Researcher: How does an antibody grip a helical surface where hydrophobic side chains lie among lysines, asparagines and acidic residues? It has to cover the greasy patches without leaving the polar groups short of partners. The target is a RinA-family phage transcriptional activator from Clostridia, and the binder is an antibody Fv.

The target sequence is MQQLLYSGGESFIEIKTIERQLIKELKRNGLWNYGKEAITHTLHDIERFKKFITLIQDNAISSEEKYSAAIYVKTFNNSLKLLSNMIDERDFSIFYNYYVLDKNRNIISDALNIDVTTISRTKYKALRVLSIILYPDLNMLDMII

The starting Fv is VH: QVQLVQSGAEVKKPGSSVKVSCKASGGQIIFSAISWVRQAPGQGLEWMGWILPVRDKKNYAQKFQGRVIITADESSNTAYMELNSLKSEDTAVYYCAKNLFALPPGSSSLLRLIFDIWGQGTMVTVSS VL: DIVLTQTPLSLPVSLGDQASISCRSSQSLLDSNGNNLLHWYLQKPGQSPKLLIYKASNRFSGVPDRFSGSGSGTDFTLKISRVEAEDLGVYFCSQSLQSYIVTFGAGTKLELK

Predicted structure:
């Protein structure tokens, strides 16, 4: 991935057109989906984030493990801060309440007076922006075309 | 589950200050509005103010403007309320409370303060 | 400021009774989206308040369905269909219609006869 970006300029440009057509064909056949891979990894990272929040208070694990969990939580919060600056406040609130606080769409809909369809679309859109923050290389591969 | 754990009871002299802490566990406060509410003995609930830590945005009830300072520290996941120039009528239990939704204040109907998680309370007694 | 008036201030009951608590606002609590921004909390003896009902009628998670909220505009009611011992305490209404501020009613004490 990184190595491709540092390749010779002419070779990269000439291959780029052929690669775009090949990538289009692979995408049509479901064989080139790095954006979906980034989403999958982001969902796993959110679950790890939530688990590590509870581990920081767990007396059964070592101080070194608590410290590592605290670093991970702080680093992930920095990514969430960046997300909160890149999207509307409402959209970030929907995302955070759904994915981090585990409120279901109906509860969010009732509390915020926003229809369930809008919540579903909005949470996914925010998740996609977070995946770009966390996995820019995977998302860059999907954007080559 | 998010929990809010407050610092212990304090006895203070008139004219002094108190700083009450509110530490969150099981969740992060950085994106949550945290409010402070007090209750004098035998009295009702009195809202004092809130903070949204991610923006360092605050609003204080007019009664406490100039005497209260609400702060938060991300690294310790803790909010603080400092009340200055204490009087005997400030004798109360002081609660921190988390807003139901992670909402930035001031931008939409999402800024409606509804408190789903409360700390256990901190008794502050002001006597000479 | 919006004033919330709760009645009664004290409500003696027997276990199994139906209880009804009123909260009246000096101004309409209906926002431009049709939401009634009135909420109900229960404070049991020696405990911090707990959320029961938000936006007039929505039960908070874990709240038994014997609790129901109703009303609109200026007049709101909390009903308990069959009072249990764990329901005893002080009930507060609150409003969040005013930007960035919260007002509480004086409270209604639900207690045994």
């Amino acid at each position: 991935m990184q190595q491709l970006l540092y390749s010779g300029g002419e070779s990269f440009i000439e291959i780029k057109t052929i690669e775009r057509q090949l990538i289009k064909e692979l995408k049509r056949n479901g064989l080139w989906n790095y954006g979906k891979e980034a989403i999958t990894h982001t969902l796993h990272d959110i679950e790890r984030f939530k688990k590590f929040i509870t581990l920081i208070q767990d007396n059964a694990i070592s101080s070194e493990e608590k410290y590592s969990a605290a670093i991970y939580v702080k680093t992930f919060n920095n990514s969430l801060k960046l997300l909160s600056n890149m999207i509307d406040e409402r959209d970030f609130s929907i995302f955070y309440n759904y994915y981090v606080l585990d409120k279901n769409r109906n509860i969010i809909s009732d509390a915020l007076n926003i229809d369930v369809t809008t919540i579903s679309r909005t949470k996914y859109k925010a998740l996609r922006v977070l995946s770009i923050i966390l996995y820019p290389d995977l998302n860059m591969l999907d954007m080559i075309i | 589950q998010v929990q809010l754990v407050q610092s212990g009871a304090e006895v203070k002299k008139p004219g002094s200050s108190v700083k009450v802490s509110c530490k969150a566990s099981g969740g992060q406060i950085i994106f949550s509005a945290i409010s402070w509410v007090r209750q004098a003995p035998g009295q009702g609930l009195e809202w004092m103010g809130w903070i949204l830590p991610v923006r360092d945005k605050k609003n204080y009830a007019q009664k406490f403007q100039g005497r209260v300072i609400i702060t938060a520290d991300e690294s310790s996941n803790t909010a603080y309320m400092e009340l200055n120039s204490l009087k005997s009528e400030d004798t109360a239990v002081y609660y921190c409370a988390k807003n139901l939704f992670a909402l930035p204040p001031g931008s939409s109907s999402l800024l409606r303060l509804i408190f789903d998680i409360w700390g256990q309370g901190t008794m502050v007694t002001v006597s000479s | 400021d919006i004033v919330l008036t709760q009645t009664p201030l004290s409500l003696p009951v027997s276990l199994g009774d139906q209880a009804s608590i009123s909260c009246r606002s000096s101004q309409s609590l209906l926002d431009s989206n049709g939401n009634n921004l009135l909420h109900w909390y229960l404070q049991k003896p020696g405990q911090s308040p707990k959320l029961l009902i938000y936006k007039a009628s929505n039960r908070f998670s874990g709240v038994p369905d014997r609790f129901s909220g109703s009303g609109s505009g200026t007049d709101f009611t909390l009903k308990i269909s069959r009072v249990e011992a764990e329901d005893l305490g002080v009930y507060f209404c609150s409003q969040s219609l005013q930007s960035y501020i919260v007002t509480f009613g004086a409270g209604t004490k639900l207690e045994l006869k």

Modeller: All structures and binding effects here are computed, not measured. Numbering runs sequentially along each chain. Residues called heavy or light belong to the binder, and each mutant is compared with the incumbent, the best design so far.

Researcher: Heavy Ile30, in CDR-H1, rests against target Lys81, while heavy Leu111, in CDR-H3, has no lasting contact. Is binding impaired by heavy I30L+L111I?

Modeller: Not at all; it is predicted to be enhanced, and this mutant becomes the incumbent. Heavy Leu30 reaches target Asn77 as well as Lys81, and heavy Gln28 trades its contact with target Val73 for a hydrogen bond to Tyr96. Heavy Ile111 stays out of contact, and heavy Leu110 leaves target Leu112. Leucine's more distant branch point may fit better, though neither substitution is tested alone.

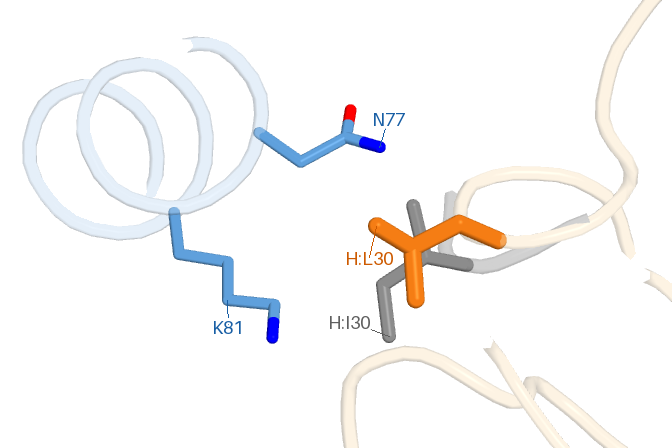
Heavy I30L is shown with target Asn77 and Lys81, the old side chain in gray, the new in orange and the target in blue. In every panel, a dashed line is a polar contact in that particular model; the text follows the consensus of the predictions, so the two can differ.

Researcher: Heavy Arg55, in CDR-H2, hydrogen-bonds to target Ser84, and heavy Pro104, in CDR-H3, grazes target Glu89 and Ser93. How do you rate heavy R55L+P104E?

Modeller: Very harmful, most likely, and no reliable pose emerges. Leucine cannot make arginine's hydrogen bond, and glutamate may be repelled by target Glu89.

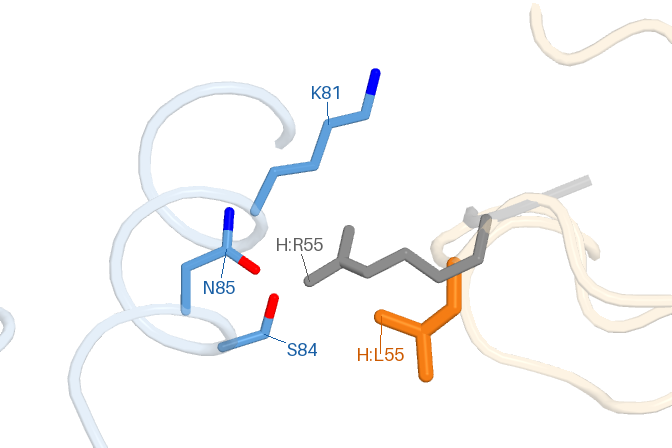
Heavy R55L is laid onto the earlier design's pose beside target Lys81, Ser84 and Asn85.

Researcher: Heavy Gly27 brushes target Ile53, and heavy Ser109 has no stable partner. What happens to binding with heavy G27A+S109L?

Modeller: It is predicted to deteriorate. Heavy Leu109 settles against target Glu89 and Arg90, but heavy Ala27 gains nothing, and heavy Gln28 loses its bond to target Tyr96. Laying leucine over charged residues may be poor compensation.

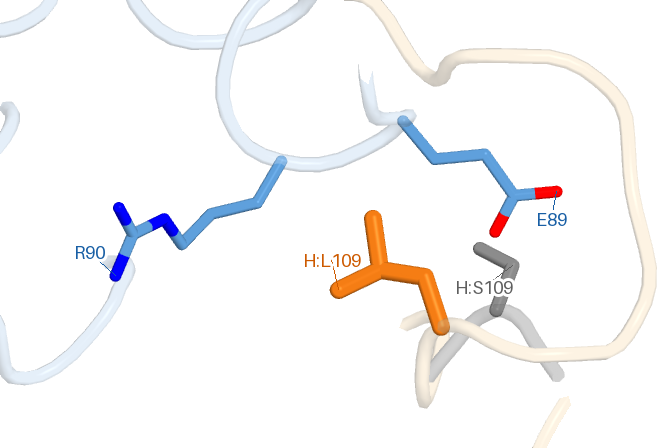
Heavy S109L is shown with target Glu89 and Arg90.

Researcher: Heavy Gln28 touches target Ile53 and hydrogen-bonds to Asn77 and Tyr96. Heavy Phe101 sits among target Asn97, Lys103, Ile107, Ile108 and Ala111. Does heavy Q28Y+F101Y impair binding?

Modeller: Yes, severely in the prediction, which finds no dependable pose. One tyrosine may be too large to reproduce glutamine's bonds, while the other may bury a hydroxyl in a largely hydrophobic patch.

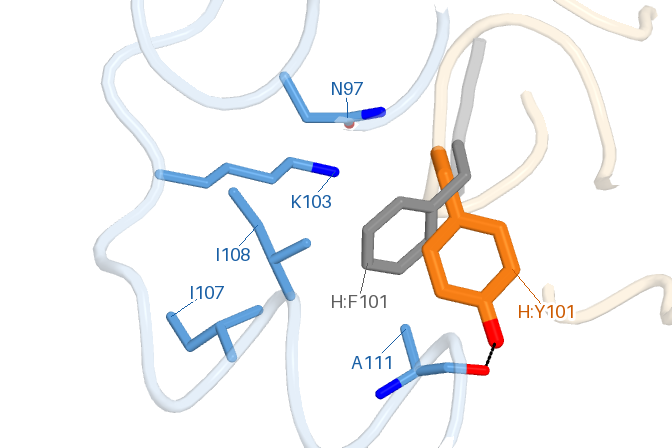
Heavy F101Y is shown with target Asn97, Lys103, Ile107, Ile108 and Ala111.

Researcher: Heavy Leu30 lies against target Asn77 and Lys81. Rate heavy L30F.

Modeller: Very harmful, most likely. The binder cannot be placed with confidence, so I can only infer that a rigid ring is too bulky here.

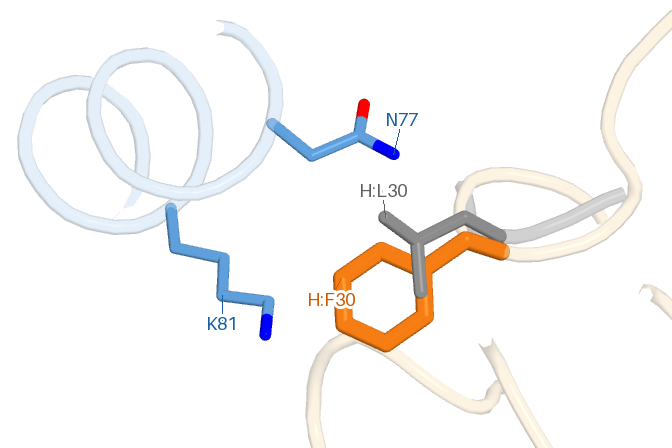
Heavy L30F is shown with target Asn77 and Lys81.

Researcher: Heavy Arg55 bonds to target Ser84, and heavy Pro105 skims target Glu89. What happens when the binder carries heavy R55G+P105S?

Modeller: Modelled binding deteriorates. Heavy Gly55 loses touch with the target, heavy Ser105 only grazes target Asn85, and heavy Gln28 releases target Tyr96. CDR-H3 gains packing against target Glu89, Phe92 and Lys103, but the lost bonds or more flexible loops may outweigh that.

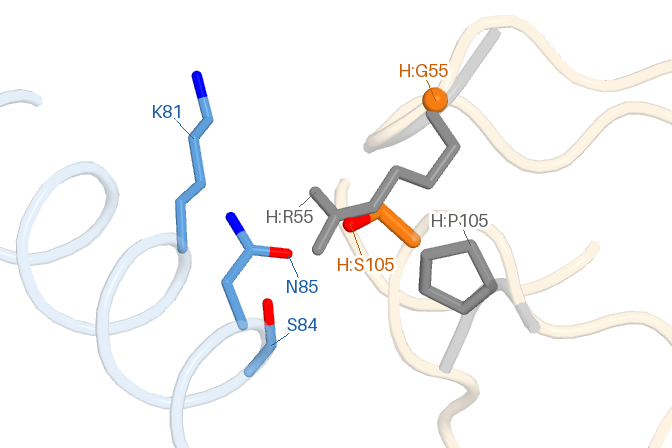
Heavy R55G+P105S is shown with target Lys81, Ser84 and Asn85.

Researcher: Back at heavy Leu30, against target Asn77 and Lys81, is binding impaired by heavy L30H?

Modeller: Yes, a large loss is predicted, with no trustworthy pose. Histidine is much more polar than phenylalanine yet fares similarly, which suggests that a flat ring is a poor shape for this spot.

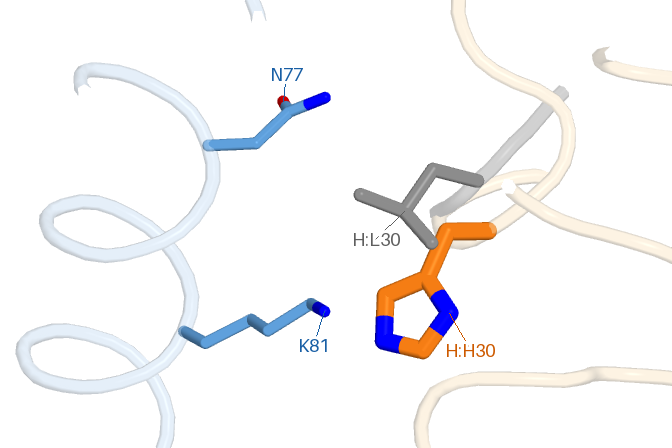
Heavy L30H is shown with target Asn77 and Lys81.

Researcher: Heavy Gly27 just reaches target Ile53. How do you rate heavy G27D?

Modeller: Harmful, most likely. Heavy Asp27 makes glancing contacts with target Ile53, Tyr96 and Leu101. A carboxylate probably pays to shed water in these mostly nonpolar surroundings, with no salt bridge in return.

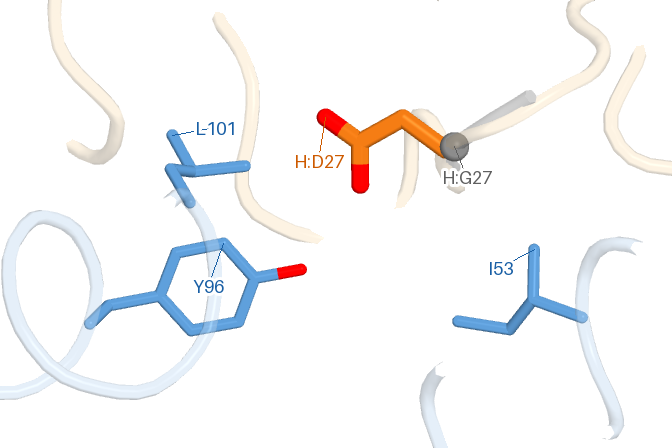
Heavy G27D is shown with target Ile53, Tyr96 and Leu101.

Researcher: In CDR-H3, heavy Ser107 brushes target Glu89, and heavy Ser108 has no regular contact. What happens with heavy S107R+S108Q?

Modeller: Binding is expected to stay about level, so the incumbent stays. Heavy Arg107 finds no lasting partner, and heavy Gln108 only skims target Glu89. Both probably face mostly solvent, so the nearby opposite charge yields no salt bridge.

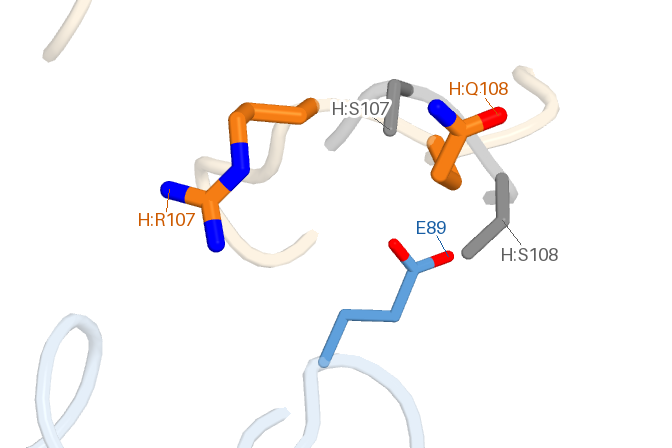
Heavy S107R+S108Q is shown with target Glu89.

Researcher: Heavy Arg55 bonds to target Ser84, and the backbone of heavy Leu100 bonds to target Lys103. Does heavy R55I+L100V impair binding?

Modeller: Yes, predicted binding falls sharply, and the pose is uncertain. Isoleucine removes a hydrogen-bonding side chain, and valine's branch next to the backbone might distort CDR-H3. Either could be responsible.

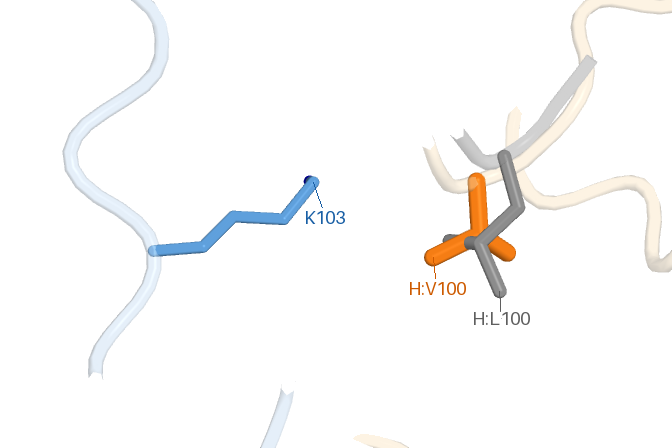
Heavy L100V is shown with target Lys103.

Researcher: Heavy Leu30 contacts target Asn77 and Lys81, while light Tyr54, in the framework, grazes target Asp110. Rate heavy L30V + light Y54T.

Modeller: Very harmful, most likely. Heavy Val30 scarcely reaches target Lys81, and light Thr54 has no stable contact. Hydrogen bonds to target Tyr96 and Ser93 disappear, as does a salt bridge to Lys74, although heavy Asp116 gains one with target Lys103. The shorter side chains may leave gaps that shift the binder.

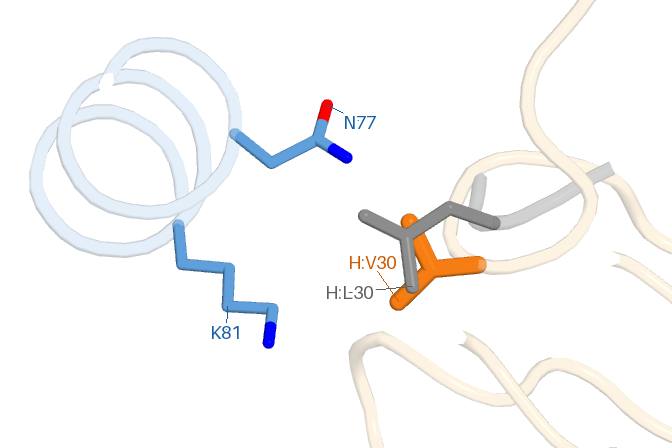
Heavy L30V is shown with target Asn77 and Lys81.

Researcher: Heavy Val54, in CDR-H2, also leans on target Lys81. What happens with heavy V54I?

Modeller: Computed binding deteriorates greatly. Heavy Ile54 still contacts target Lys81, but heavy Gln28 loses its bond to target Tyr96, and the heavy Ala102 backbone loses its bond to target Ser93. The local contact does not explain this; perhaps the extra carbon nudges the other loops out of place.

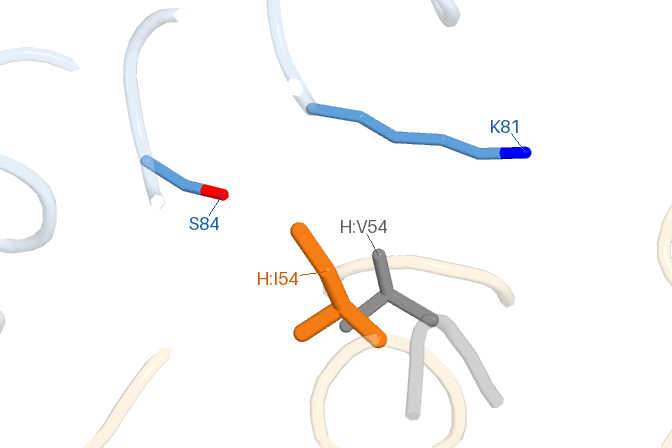
Heavy V54I is shown with target Lys81 and Ser84.

Researcher: Heavy Phe101 contacts target Asn97, Lys103, Ile107, Ile108 and Ala111, and heavy Pro104 skims target Glu89 and Ser93. Is binding impaired by heavy F101I+P104I?

Modeller: No, it is predicted to be enhanced, and both substitutions join the incumbent. Heavy Ile101 gives up target Lys103 and Ile107 but reaches Leu112, and heavy Ile104 lies against target Glu89 and Phe92. Heavy Asp116 forms a salt bridge with target Lys103 and light Tyr54 meets target Asp110, while light Asn33 loses its bond to target Asn113. The loop may follow the hydrophobic surface more closely, but the credit cannot be divided.

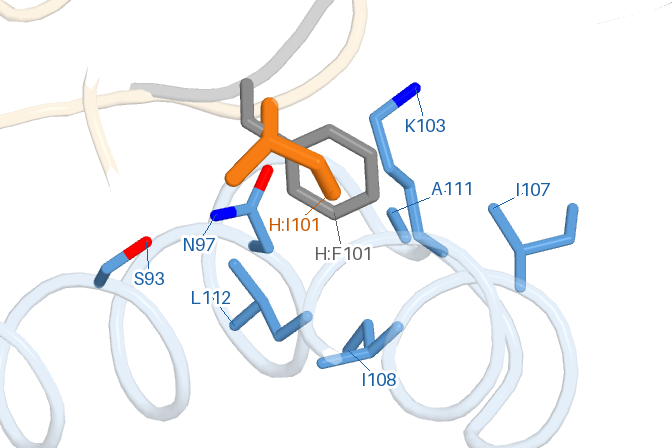
Heavy F101I is shown with target Ser93, Asn97, Lys103, Ile107, Ile108, Ala111 and Leu112.

Researcher: Heavy Leu100 holds target Lys103 only through its backbone. How do you rate heavy L100F?

Modeller: Beneficial, most likely, and it is carried forward. Heavy Phe100 keeps the backbone bond and adds packing against target Lys103, Ile107 and Ala111, although the heavy Asp116 salt bridge goes. The ring plausibly covers surface that heavy Phe101 has vacated, so the gain may depend on that earlier substitution.

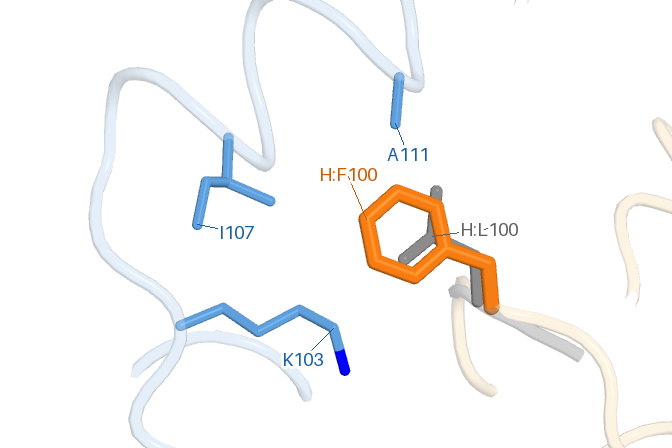
Heavy L100F is shown with target Lys103, Ile107 and Ala111.

Researcher: The heavy Gly27 backbone now bonds to target Gln57, and heavy Leu30 still contacts target Asn77 and Lys81. What happens with heavy G27V+L30E?

Modeller: Binding is predicted to deteriorate sharply. Heavy Glu30 forms a salt bridge with target Lys81 but leaves Asn77, and heavy Val27 only brushes target Ile53 and Leu101. The backbone bonds to target Gln57 vanish, as does the bond to Tyr96. One new charge pair seems unable to repay a disturbed CDR-H1.

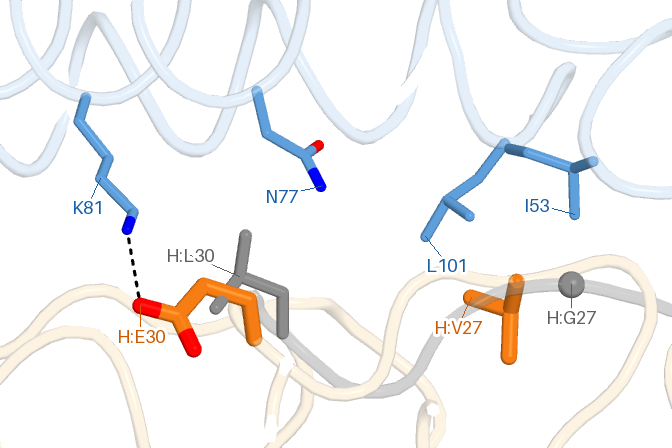
Heavy G27V+L30E is shown with target Ile53, Asn77, Lys81 and Leu101.

Researcher: Heavy Phe31 nestles among target Leu80, Lys81, Phe92 and Tyr96, and heavy Phe100 covers target Lys103, Ile107 and Ala111. Does heavy F31W+F100M impair binding?

Modeller: Yes, greatly, according to the prediction. Heavy Trp31 adds contact with target Ser84 and a hydrogen bond to Asn77, but heavy Gln28 loses target Tyr96, and heavy Met100 keeps only the backbone bond. Crowding by tryptophan, lost packing in CDR-H3 or both could account for it.

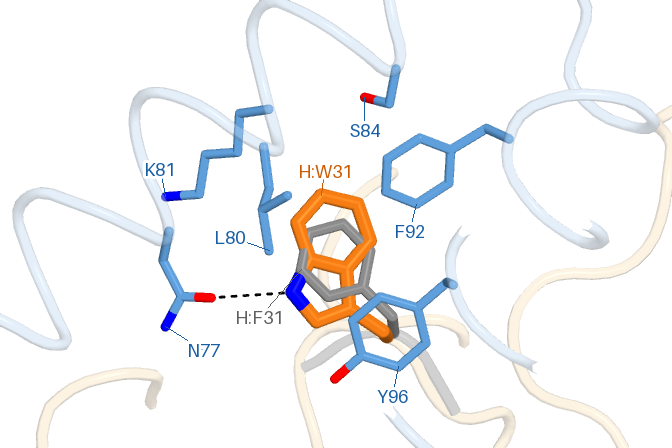
Heavy F31W is shown with target Asn77, Leu80, Lys81, Ser84, Phe92 and Tyr96.

Researcher: Which design comes out best overall?

Modeller: The one carrying heavy I30L+L100F+F101I+P104I+L111I. It is predicted to bind far better than the starting Fv, with a confidently modelled interface.

Its sequence is VH: QVQLVQSGAEVKKPGSSVKVSCKASGGQILFSAISWVRQAPGQGLEWMGWILPVRDKKNYAQKFQGRVIITADESSNTAYMELNSLKSEDTAVYYCAKNFIALIPGSSSLIRLIFDIWGQGTMVTVSS VL: DIVLTQTPLSLPVSLGDQASISCRSSQSLLDSNGNNLLHWYLQKPGQSPKLLIYKASNRFSGVPDRFSGSGSGTDFTLKISRVEAEDLGVYFCSQSLQSYIVTFGAGTKLELK

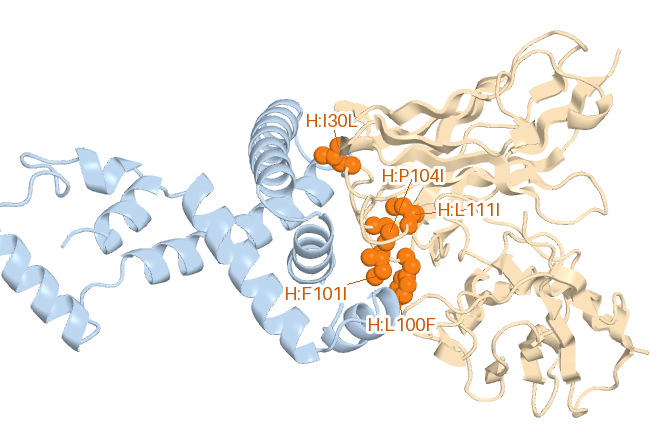
The whole final complex shows the target in pale blue and the binder in pale orange, with side chains that differ from the start as orange spheres.

Researcher: So what does this target want from a binder?

Modeller: The predictions favor closely fitted hydrophobic side chains on two patches. On one, heavy Phe31 sits among target Leu80, Phe92 and Tyr96, while heavy Leu30 and Val54 flank target Lys81. On the other, aromatic heavy Phe100 and aliphatic heavy Ile101 together cover target Lys103, Ile107, Ala111 and Leu112. Heavy Ile104 and Ile111 arrive with favorable mutants, but neither is a firm contact in the final model.

They also favor keeping the polar partners around those patches. The backbones of heavy Gly26 and Gly27 bond to target Gln57, heavy Gln28 to target Asn77 and Tyr96, heavy Arg55 to target Ser84 and Asn85, and the heavy Ala102 backbone to target Ser93 and Asn97. Heavy Glu74 pairs with target Lys74 and Lys81, while light Asn35 and Lys55 meet target Asn113 and Asp110.

The clearest things to avoid are rings at heavy position 30, aspartate at heavy 27 and extra bulk at heavy 54. Replacing heavy Arg55 also looks unfavorable, though only paired substitutions test it. An added contact is not enough in itself: every mutant seen to lose the bond from heavy Gln28 to target Tyr96 is predicted to bind worse, whatever it gains elsewhere.